# Mutating an antibody Fv against a DUF2845 domain-containing protein

The target, a DUF2845 domain-containing protein from an uncultured Desulfobacter species: MRSYVNTYAFRCGDGKRNLASEGQHKYQILKDCGPPVSKEIVGVDESRGVYRIVEEWLYIINERGSKQMYLIKFDDKGIAVKIDWLGKQI

The starting Fv, numbered sequentially along each chain: VH: EVKLEESGGGLVQPGGSMKLSCVASGFDFDDFEINWVRQSPEKGLEWVAEIQSDDDEYVTYYAESVKGRFTISSDKSKRSVYLQMNNLRAEDTGIYFCSLQDHPDYYWGQGTLVTVSS VL: QAVVTQESALTTSPGETVTLTCRSSTGASVRRHIVNWVQEKPDHLFTGLIGGMNQRFPGVPARFSGSLIGDKAALTITGAQTDDEAIYFCALDGKRNLVFGGGTKLTVL

In silico complex, binder last:
Amino acid sequence: MRSYVNTYAFRCGDGKRNLASEGQHKYQILKDCGPPVSKEIVGVDESRGVYRIVEEWLYIINERGSKQMYLIKFDDKGIAVKIDWLGKQI
Amino acid sequence: EVKLEESGGGLVQPGGSMKLSCVASGFDFDDFEINWVRQSPEKGLEWVAEIQSDDDEYVTYYAESVKGRFTISSDKSKRSVYLQMNNLRAEDTGIYFCSLQDHPDYYWGQGTLVTVSS
Amino acid sequence: QAVVTQESALTTSPGETVTLTCRSSTGASVRRHIVNWVQEKPDHLFTGLIGGMNQRFPGVPARFSGSLIGDKAALTITGAQTDDEAIYFCALDGKRNLVFGGGTKLTVL
Repeated sequence: MRSYVNTYAFRCGDGKRNLASEGQHKYQILKDCGPPVSKEIVGVDESRGVYRIVEEWLYIINERGSKQMYLIKFDDKGIAVKIDWLGKQI
Repeated sequence: EVKLEESGGGLVQPGGSMKLSCVASGFDFDDFEINWVRQSPEKGLEWVAEIQSDDDEYVTYYAESVKGRFTISSDKSKRSVYLQMNNLRAEDTGIYFCSLQDHPDYYWGQGTLVTVSS
Repeated sequence: QAVVTQESALTTSPGETVTLTCRSSTGASVRRHIVNWVQEKPDHLFTGLIGGMNQRFPGVPARFSGSLIGDKAALTITGAQTDDEAIYFCALDGKRNLVFGGGTKLTVL
């Protein structure tokens, strides 16, 4: 069973010189990292009244012949509020 | 086990040239991100250059302080990354390390000393 | 042109918990970077400790942990040992450059 680990940022894009990080708007991430392998509009939990997670993007980044998986969670303002490393894809 | 071994350092006069080598093992040399980092008493640790490999396609980046003078390259058949340093200056003096970034891991070699002095 | 700031020196004792910090002078949270911690021992022996803010390098003892505290990265050594006496660098890996802190000299008496 894999553990999700909050990593805050990861390298992406052509030449892996760009950076996706928490706090960035999804337009900036899309411009710098290109399209994710998957986008999902998710249900919203408003019980706390602070943030709504409304969208998740999955990135797979090739690193040393293995593929690293990252999940970005966006709030209703399009801000990346959490980035998790999901481990290597086997 | 990842291993990185630098070589090629030594004494060189200002304006001279030198080529450093980094021999790498323990990972897939078709896809990698390798950096050169140098250490000096005056500036501490300083990033110098990066080479990224995606099969036979290479992308390179340089610190502003070395751009135009240094060239990073790779020879897949020798499992090596090189740093060609031209027009060397006294401020280029330091211990040069190659390092591999493999999130979350960050591997370092033992370093090779470069001294630029008259 | 960010400056990465670390304590220049800290002193602790065997068995104590010590926390080293790392911040960016630009005021931006370090969470907007890939944060790494590296240990330097004599003679320029560098060993990676923590990557991605909080993930231990294989073989690194569990007493080393990384975290985000406010806008700073923190390296905590829980139960310091005499062999932990070293210089500790944080590195902020951002867009198109990698910036190192000046290093914290940890003395274990």

All structures and binding effects here are a model's informed guesses rather than measurements.

## Variant 1

Four VL mutations come together: arginine 31 to glycine, isoleucine 34 to aspartate, glycine 52 to alanine and methionine 53 to asparagine. VL Arg31 and Met53 rest against target Tyr8, VL Ile34 against target Ala9, Phe10 and Leu19, and VL Gly52 grazes target Asn6 and Thr7.

The variant looks like a worse binder than the start and has no reliable predicted pose. Stripping nonpolar contact from a hydrophobic patch is a plausible cause.

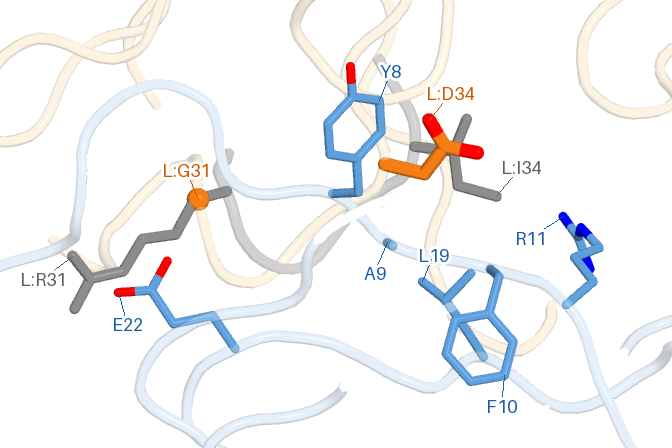
VL isoleucine 34 to aspartate and arginine 31 to glycine near target Tyr8, Phe10 and Leu19, with old side chains gray, new ones orange and the target blue. These views use one predicted model apiece and draw its polar contacts as dashes; only those that persist from model to model count as bonds in the text.

## Variant 2

The mutation is VL aspartate 93 to proline, in CDR-L3. The aspartate forms a salt bridge with target Arg11.

The model says this weakens the interface, and it cannot place the Fv with confidence. Proline has no charge and restricts the backbone, and either could explain the result.

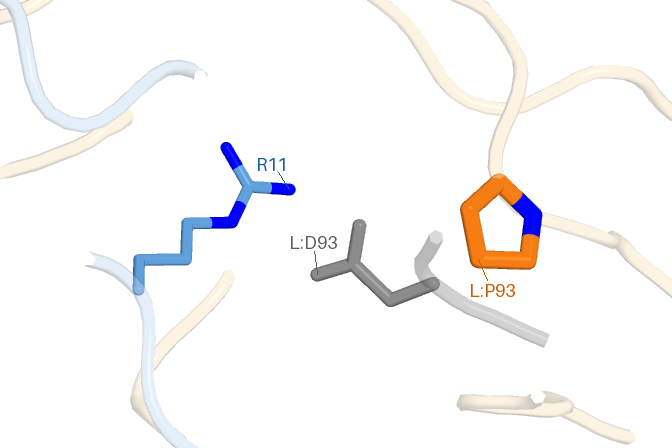
VL aspartate 93 to proline beside target Arg11.

## Variant 3

This variant combines VH aspartate 54 to tyrosine with VL glutamine 55 to isoleucine, aspartate 93 to glutamate and lysine 95 to serine. In that order, the old residues graze target Asn62, lie against target Val5 and Trp85, pair with target Arg11, and pair with target Asp32.

These mutations should make binding tighter, and all are kept. VH Tyr54 meets target Asn62, and VL Ile55 offers the same neighbours a greasier surface. The longer VL Glu93 both pairs with and lies along target Arg11, which gains VH Glu50 as another partner. VL Ser95 gives up the salt bridge but hydrogen-bonds to target Arg11 and the Arg17 backbone. The fuller network around Arg11 may help, though no mutation is tested alone.

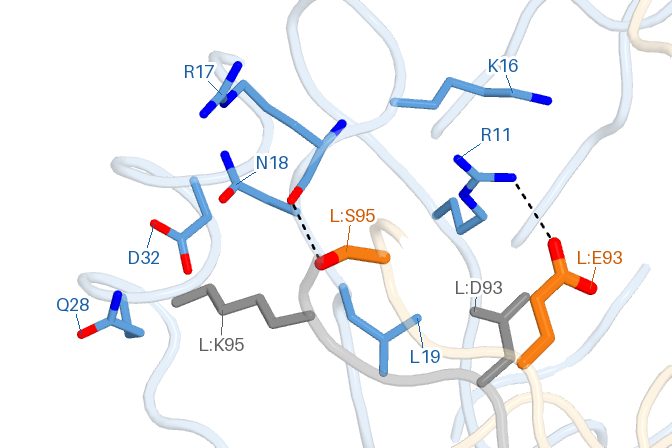
VL lysine 95 to serine and aspartate 93 to glutamate near target Arg11, Arg17 and Asp32.

## Variant 4

VH glutamate 50 to leucine and leucine 100 to serine join VL arginine 32 to valine and glycine 52 to proline. VH Glu50 pairs with target Arg11, and VH Leu100 contacts target Arg64. VL Arg32 brushes target Leu19 and Ser21, while the VL Gly52 backbone hydrogen-bonds to target Thr7.

The prediction is a large regression from the best design so far, with no dependable pose. Losing the acid and forcing proline into a hydrogen-bonding stretch of backbone are both suspects.

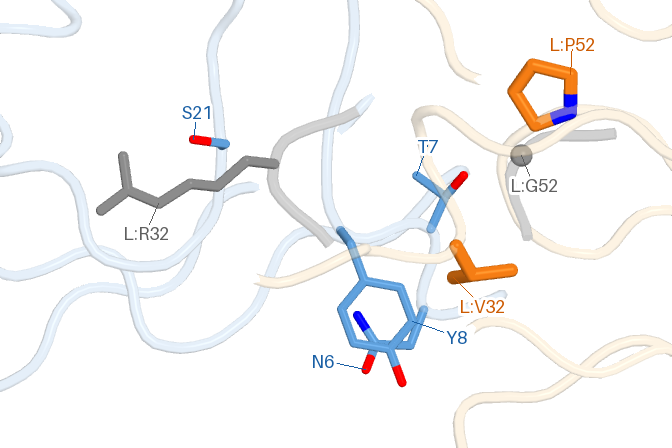
VL arginine 32 to valine and glycine 52 to proline near target Thr7 and Ser21, with the variant laid onto the earlier design's pose.

## Variant 5

Next is VH aspartate 102 to isoleucine, in CDR-H3. The aspartate pairs with target Arg64 and Lys88 and hydrogen-bonds to target Gln68, but sits near the like-charged target Glu63.

This looks like a worse binder in the model. VH Ile102 only skims target Glu63 and Arg64, and the VH Glu50 salt bridge disappears. A purely hydrophobic side chain may suit this charged patch poorly.

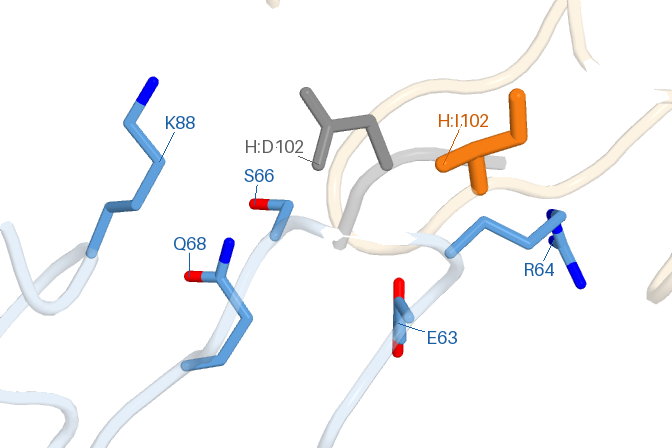
VH aspartate 102 to isoleucine near target Glu63, Arg64 and Lys88.

## Variant 6

VH glutamine 101 to leucine accompanies VH aspartate 102 to glutamine. The first position grazes target Arg64, and the second pairs with target Arg64 and Lys88.

The model says the pair weakens the interface. VH Leu101 finds no lasting contact, and VH Gln102 makes only a hydrogen bond to the target Arg64 backbone. VH Glu50 again releases target Arg11, so the cost may extend beyond the loop.

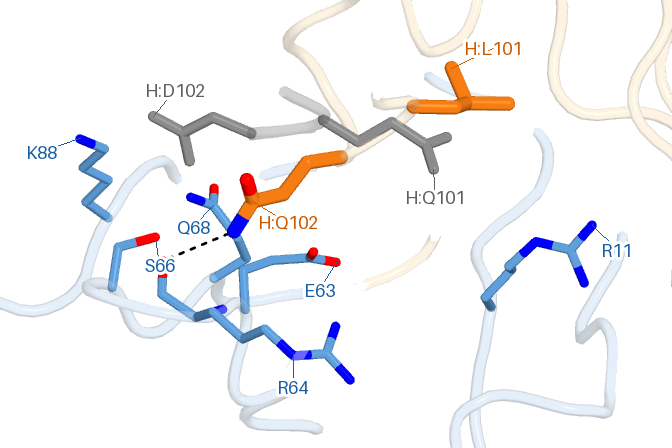
VH aspartate 102 to glutamine and glutamine 101 to leucine near target Arg64 and Lys88.

## Variant 7

The mutations are VL arginine 31 to threonine and isoleucine 34 to valine, both in CDR-L1. The arginine lies against target Tyr8, and the isoleucine touches target Ala9, Phe10, Arg11 and Leu19.

Predicted binding is about the same, and neither is kept. VL Thr31 still meets target Tyr8, while VL Val34 retains only target Phe10. A new salt bridge from VH Glu33 to target Arg11 may offset the smaller footprint.

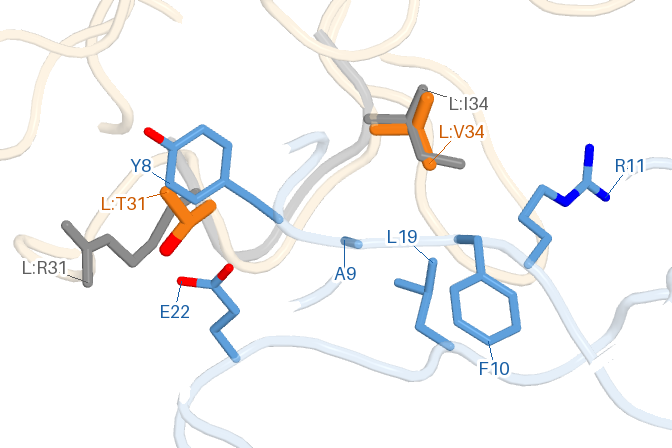
VL isoleucine 34 to valine and arginine 31 to threonine near target Tyr8, Phe10 and Leu19.

## Variant 8

VH tyrosine 54 to glutamate is paired with VL asparagine 54 to serine. The tyrosine contacts target Asn62, and the asparagine hydrogen-bonds to the target Asn6 backbone.

The model rates this an improvement, and both carry forward. VL Ser54 preserves the hydrogen bond. VH Glu54 has no stable partner, but nearby VH Asp55 now bonds to target Asn62, and VH Gln52 and Asp56 engage target Lys16. Any benefit may come indirectly, through a better-seated CDR-H2.

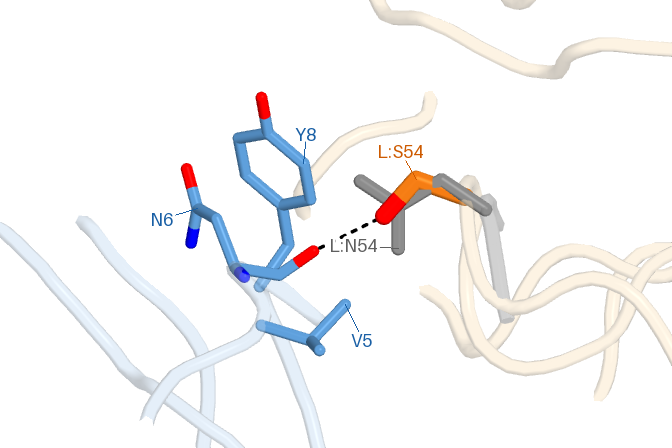
VL asparagine 54 to serine near target Val5, Asn6 and Tyr8.

## Variant 9

Here VH aspartate 102 to glutamate comes with VL serine 54 to phenylalanine. The aspartate pairs with target Arg64 and Lys88, and the serine bonds to the target Asn6 backbone.

The variant looks like a much worse binder in the prediction. VH Glu102 still touches target Arg64 but loses both salt bridges despite keeping its charge. VL Phe54 trades the hydrogen bond for contact with target Asn6 and Tyr8. Either larger side chain could be responsible.

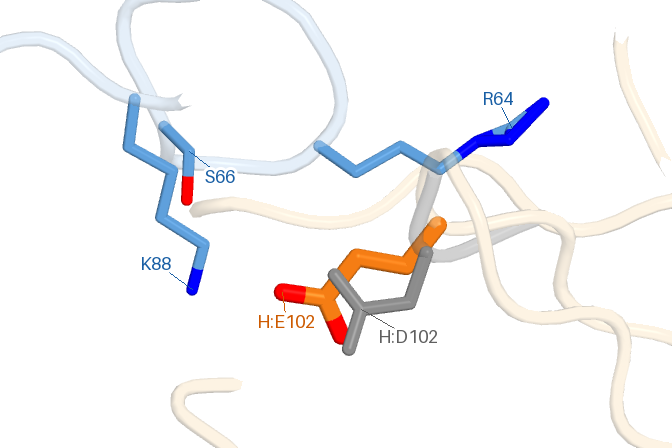
VH aspartate 102 to glutamate near target Arg64, Ser66 and Lys88.

## Variant 10

The mutations are VH glutamine 101 to proline and VL histidine 33 to tyrosine. The glutamine brushes target Arg64, and the histidine brushes target Ala9 and Leu19.

The model says they strengthen the interface, so both stay. The new residues touch just as lightly. VL Ile55 gains target Thr7, but salt bridges from VH Glu33 to target Lys16 and VH Asp102 to target Lys88 vanish. The contacts do not explain the gain, though proline might usefully stiffen CDR-H3.

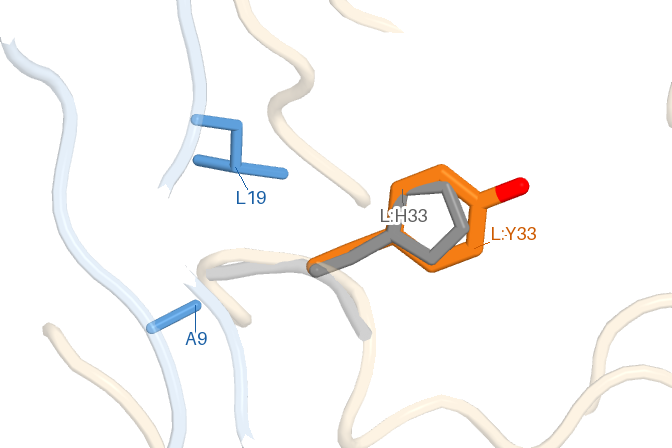
VL histidine 33 to tyrosine beside target Ala9 and Leu19.

## Variant 11

VH aspartate 56 to isoleucine joins VL serine 95 to threonine. The aspartate touches target Gly15 and pairs with target Lys16. The serine bonds to target Arg11 and Arg17 and nestles against target Asn18 and Leu19.

These mutations should make binding weaker. VH Ile56 keeps only target Gly15, VL Thr95 loses both hydrogen bonds, and VH Glu50 lets go of target Arg11. The missing charge or threonine's extra methyl group in a snug site could be the cause.

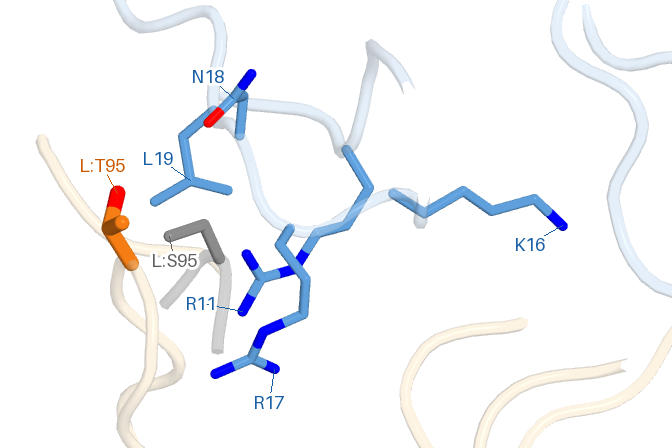
VL serine 95 to threonine near target Arg11, Arg17, Asn18 and Leu19.

## Variant 12

The single mutation is VH aspartate 102 to threonine. By now the aspartate has no salt bridges. It touches target Arg64, bonds to it through the backbone, and remains near target Glu63.

The prediction is an improvement on the best design so far, and threonine is kept. VH Thr102 merely grazes target Arg64, while VH Glu33 and Gln52 bond to target Lys16. Removing an acid that no longer has partners probably relieves repulsion from target Glu63. Unlike isoleucine, tried while those partners were present, threonine is also polar.

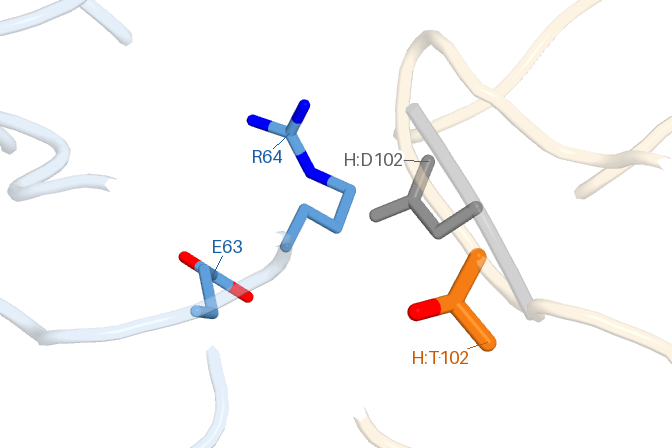
VH aspartate 102 to threonine beside target Glu63 and Arg64.

## Variant 13

Next is VL arginine 31 to leucine. The arginine lies against target Tyr8 and now also pairs with target Glu22.

This looks like a worse binder to the model. VL Leu31 keeps the tyrosine contact but cannot form the salt bridge. That loss would fit the tolerance of threonine in variant 7, when there was no such bridge to lose.

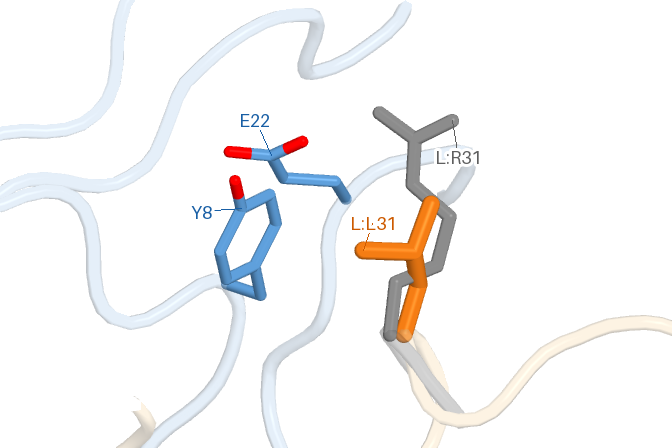
VL arginine 31 to leucine near target Tyr8 and Glu22.

## Variant 14

VH glutamine 52 to lysine is combined with VL serine 95 to threonine. The glutamine hydrogen-bonds to target Lys16, and the serine contacts target Arg11 and Arg17 through Leu19.

The model says these weaken the interface. VH Lys52 puts a positive charge near target Arg11, which loses VH Glu50. VL Thr95 retains only its backbone bond to Arg11. Repulsion and crowding are both plausible, and the threonine is never tested alone.

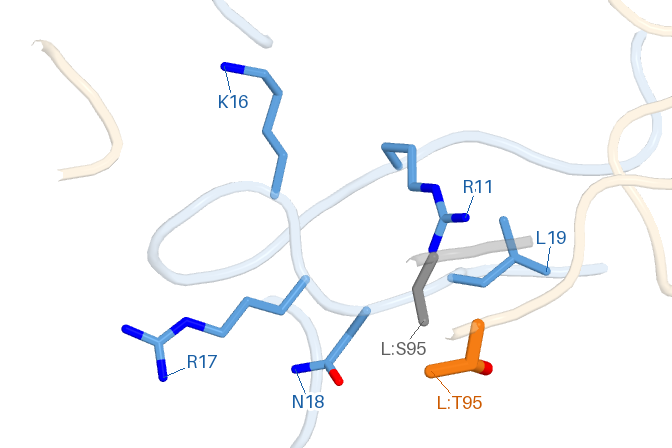
VL serine 95 to threonine near target Arg11, Lys16, Arg17 and Leu19.

## Variant 15

VH tyrosine 58 to glutamate, proline 101 to leucine and histidine 103 to lysine come with VL arginine 96 to threonine. The first two have no lasting target contact. VH His103 rests on target Arg64, and VL Arg96 lies along target Arg17 and bonds to its backbone.

Binding should be far weaker. VH Lys103 moves to target Tyr70, the other three make no stable contact, and VH Asp31 and Phe32 lose contacts with target Gly65. Loosening the grip on both target Arg17 and the Arg64 loop may explain the drop.

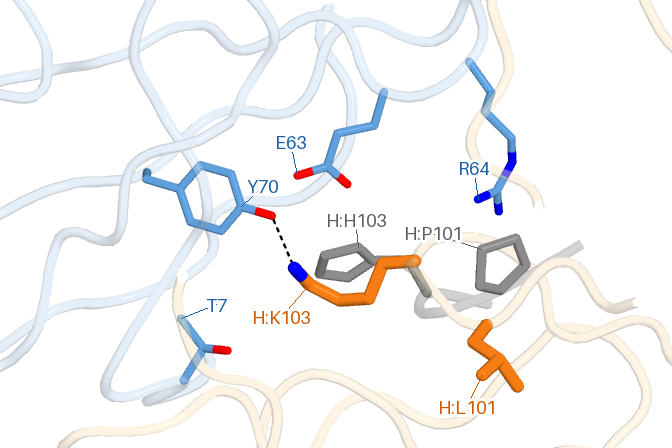
VH histidine 103 to lysine and proline 101 to leucine near target Glu63, Arg64 and Tyr70.

## The final design

Variant 12 is the best overall, predicted to bind far better than the start and with a confidently modelled interface. It carries VH Glu54, Pro101 and Thr102, and VL Tyr33, Ser54, Ile55, Glu93 and Ser95.

Its sequence: VH: EVKLEESGGGLVQPGGSMKLSCVASGFDFDDFEINWVRQSPEKGLEWVAEIQSEDDEYVTYYAESVKGRFTISSDKSKRSVYLQMNNLRAEDTGIYFCSLPTHPDYYWGQGTLVTVSS VL: QAVVTQESALTTSPGETVTLTCRSSTGASVRRYIVNWVQEKPDHLFTGLIGGMSIRFPGVPARFSGSLIGDKAALTITGAQTDDEAIYFCALEGSRNLVFGGGTKLTVL

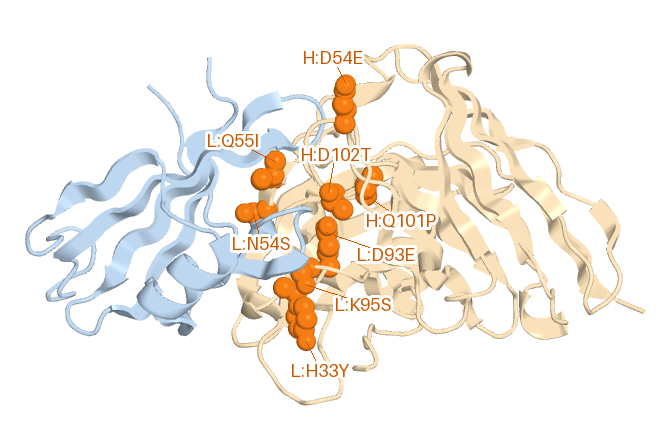
The final complex, with the target pale blue, the binder pale orange and side chains that differ from the start as orange spheres.

## What the target wants

The predictions favor acids around the target's basic residues: VH Glu50 and VL Glu93 for Arg11, and VH Glu33 and Asp56, helped by neutral Gln52, for Lys16. Beside them, small polar VL Ser95 and long VL Arg96 hold the target's Arg17 backbone.

They also favor nonpolar cover from VL Ile34 over target Phe10 and Leu19, VL Met53 over target Tyr8, and VL Ile55 over target Val5 and Trp85. VL Arg31 serves both target Tyr8 and Glu22, and a small hydrogen-bonding residue at VL 54 suits the target Asn6 backbone. At the target's Glu63 to Gly65 stretch, VH Asp31, Phe32 and His103 supply the contact, with small neutral threonine preferred at VH 102 in the final loop.

The clearest things to avoid, each predicted to hurt on its own, are proline at VL 93, leucine at VL 31 and isoleucine at VH 102. Positive charge near target Arg11, an acid at VL 34, and extra bulk at VL 54 or 95 also look unfavorable, though they appear only in combinations.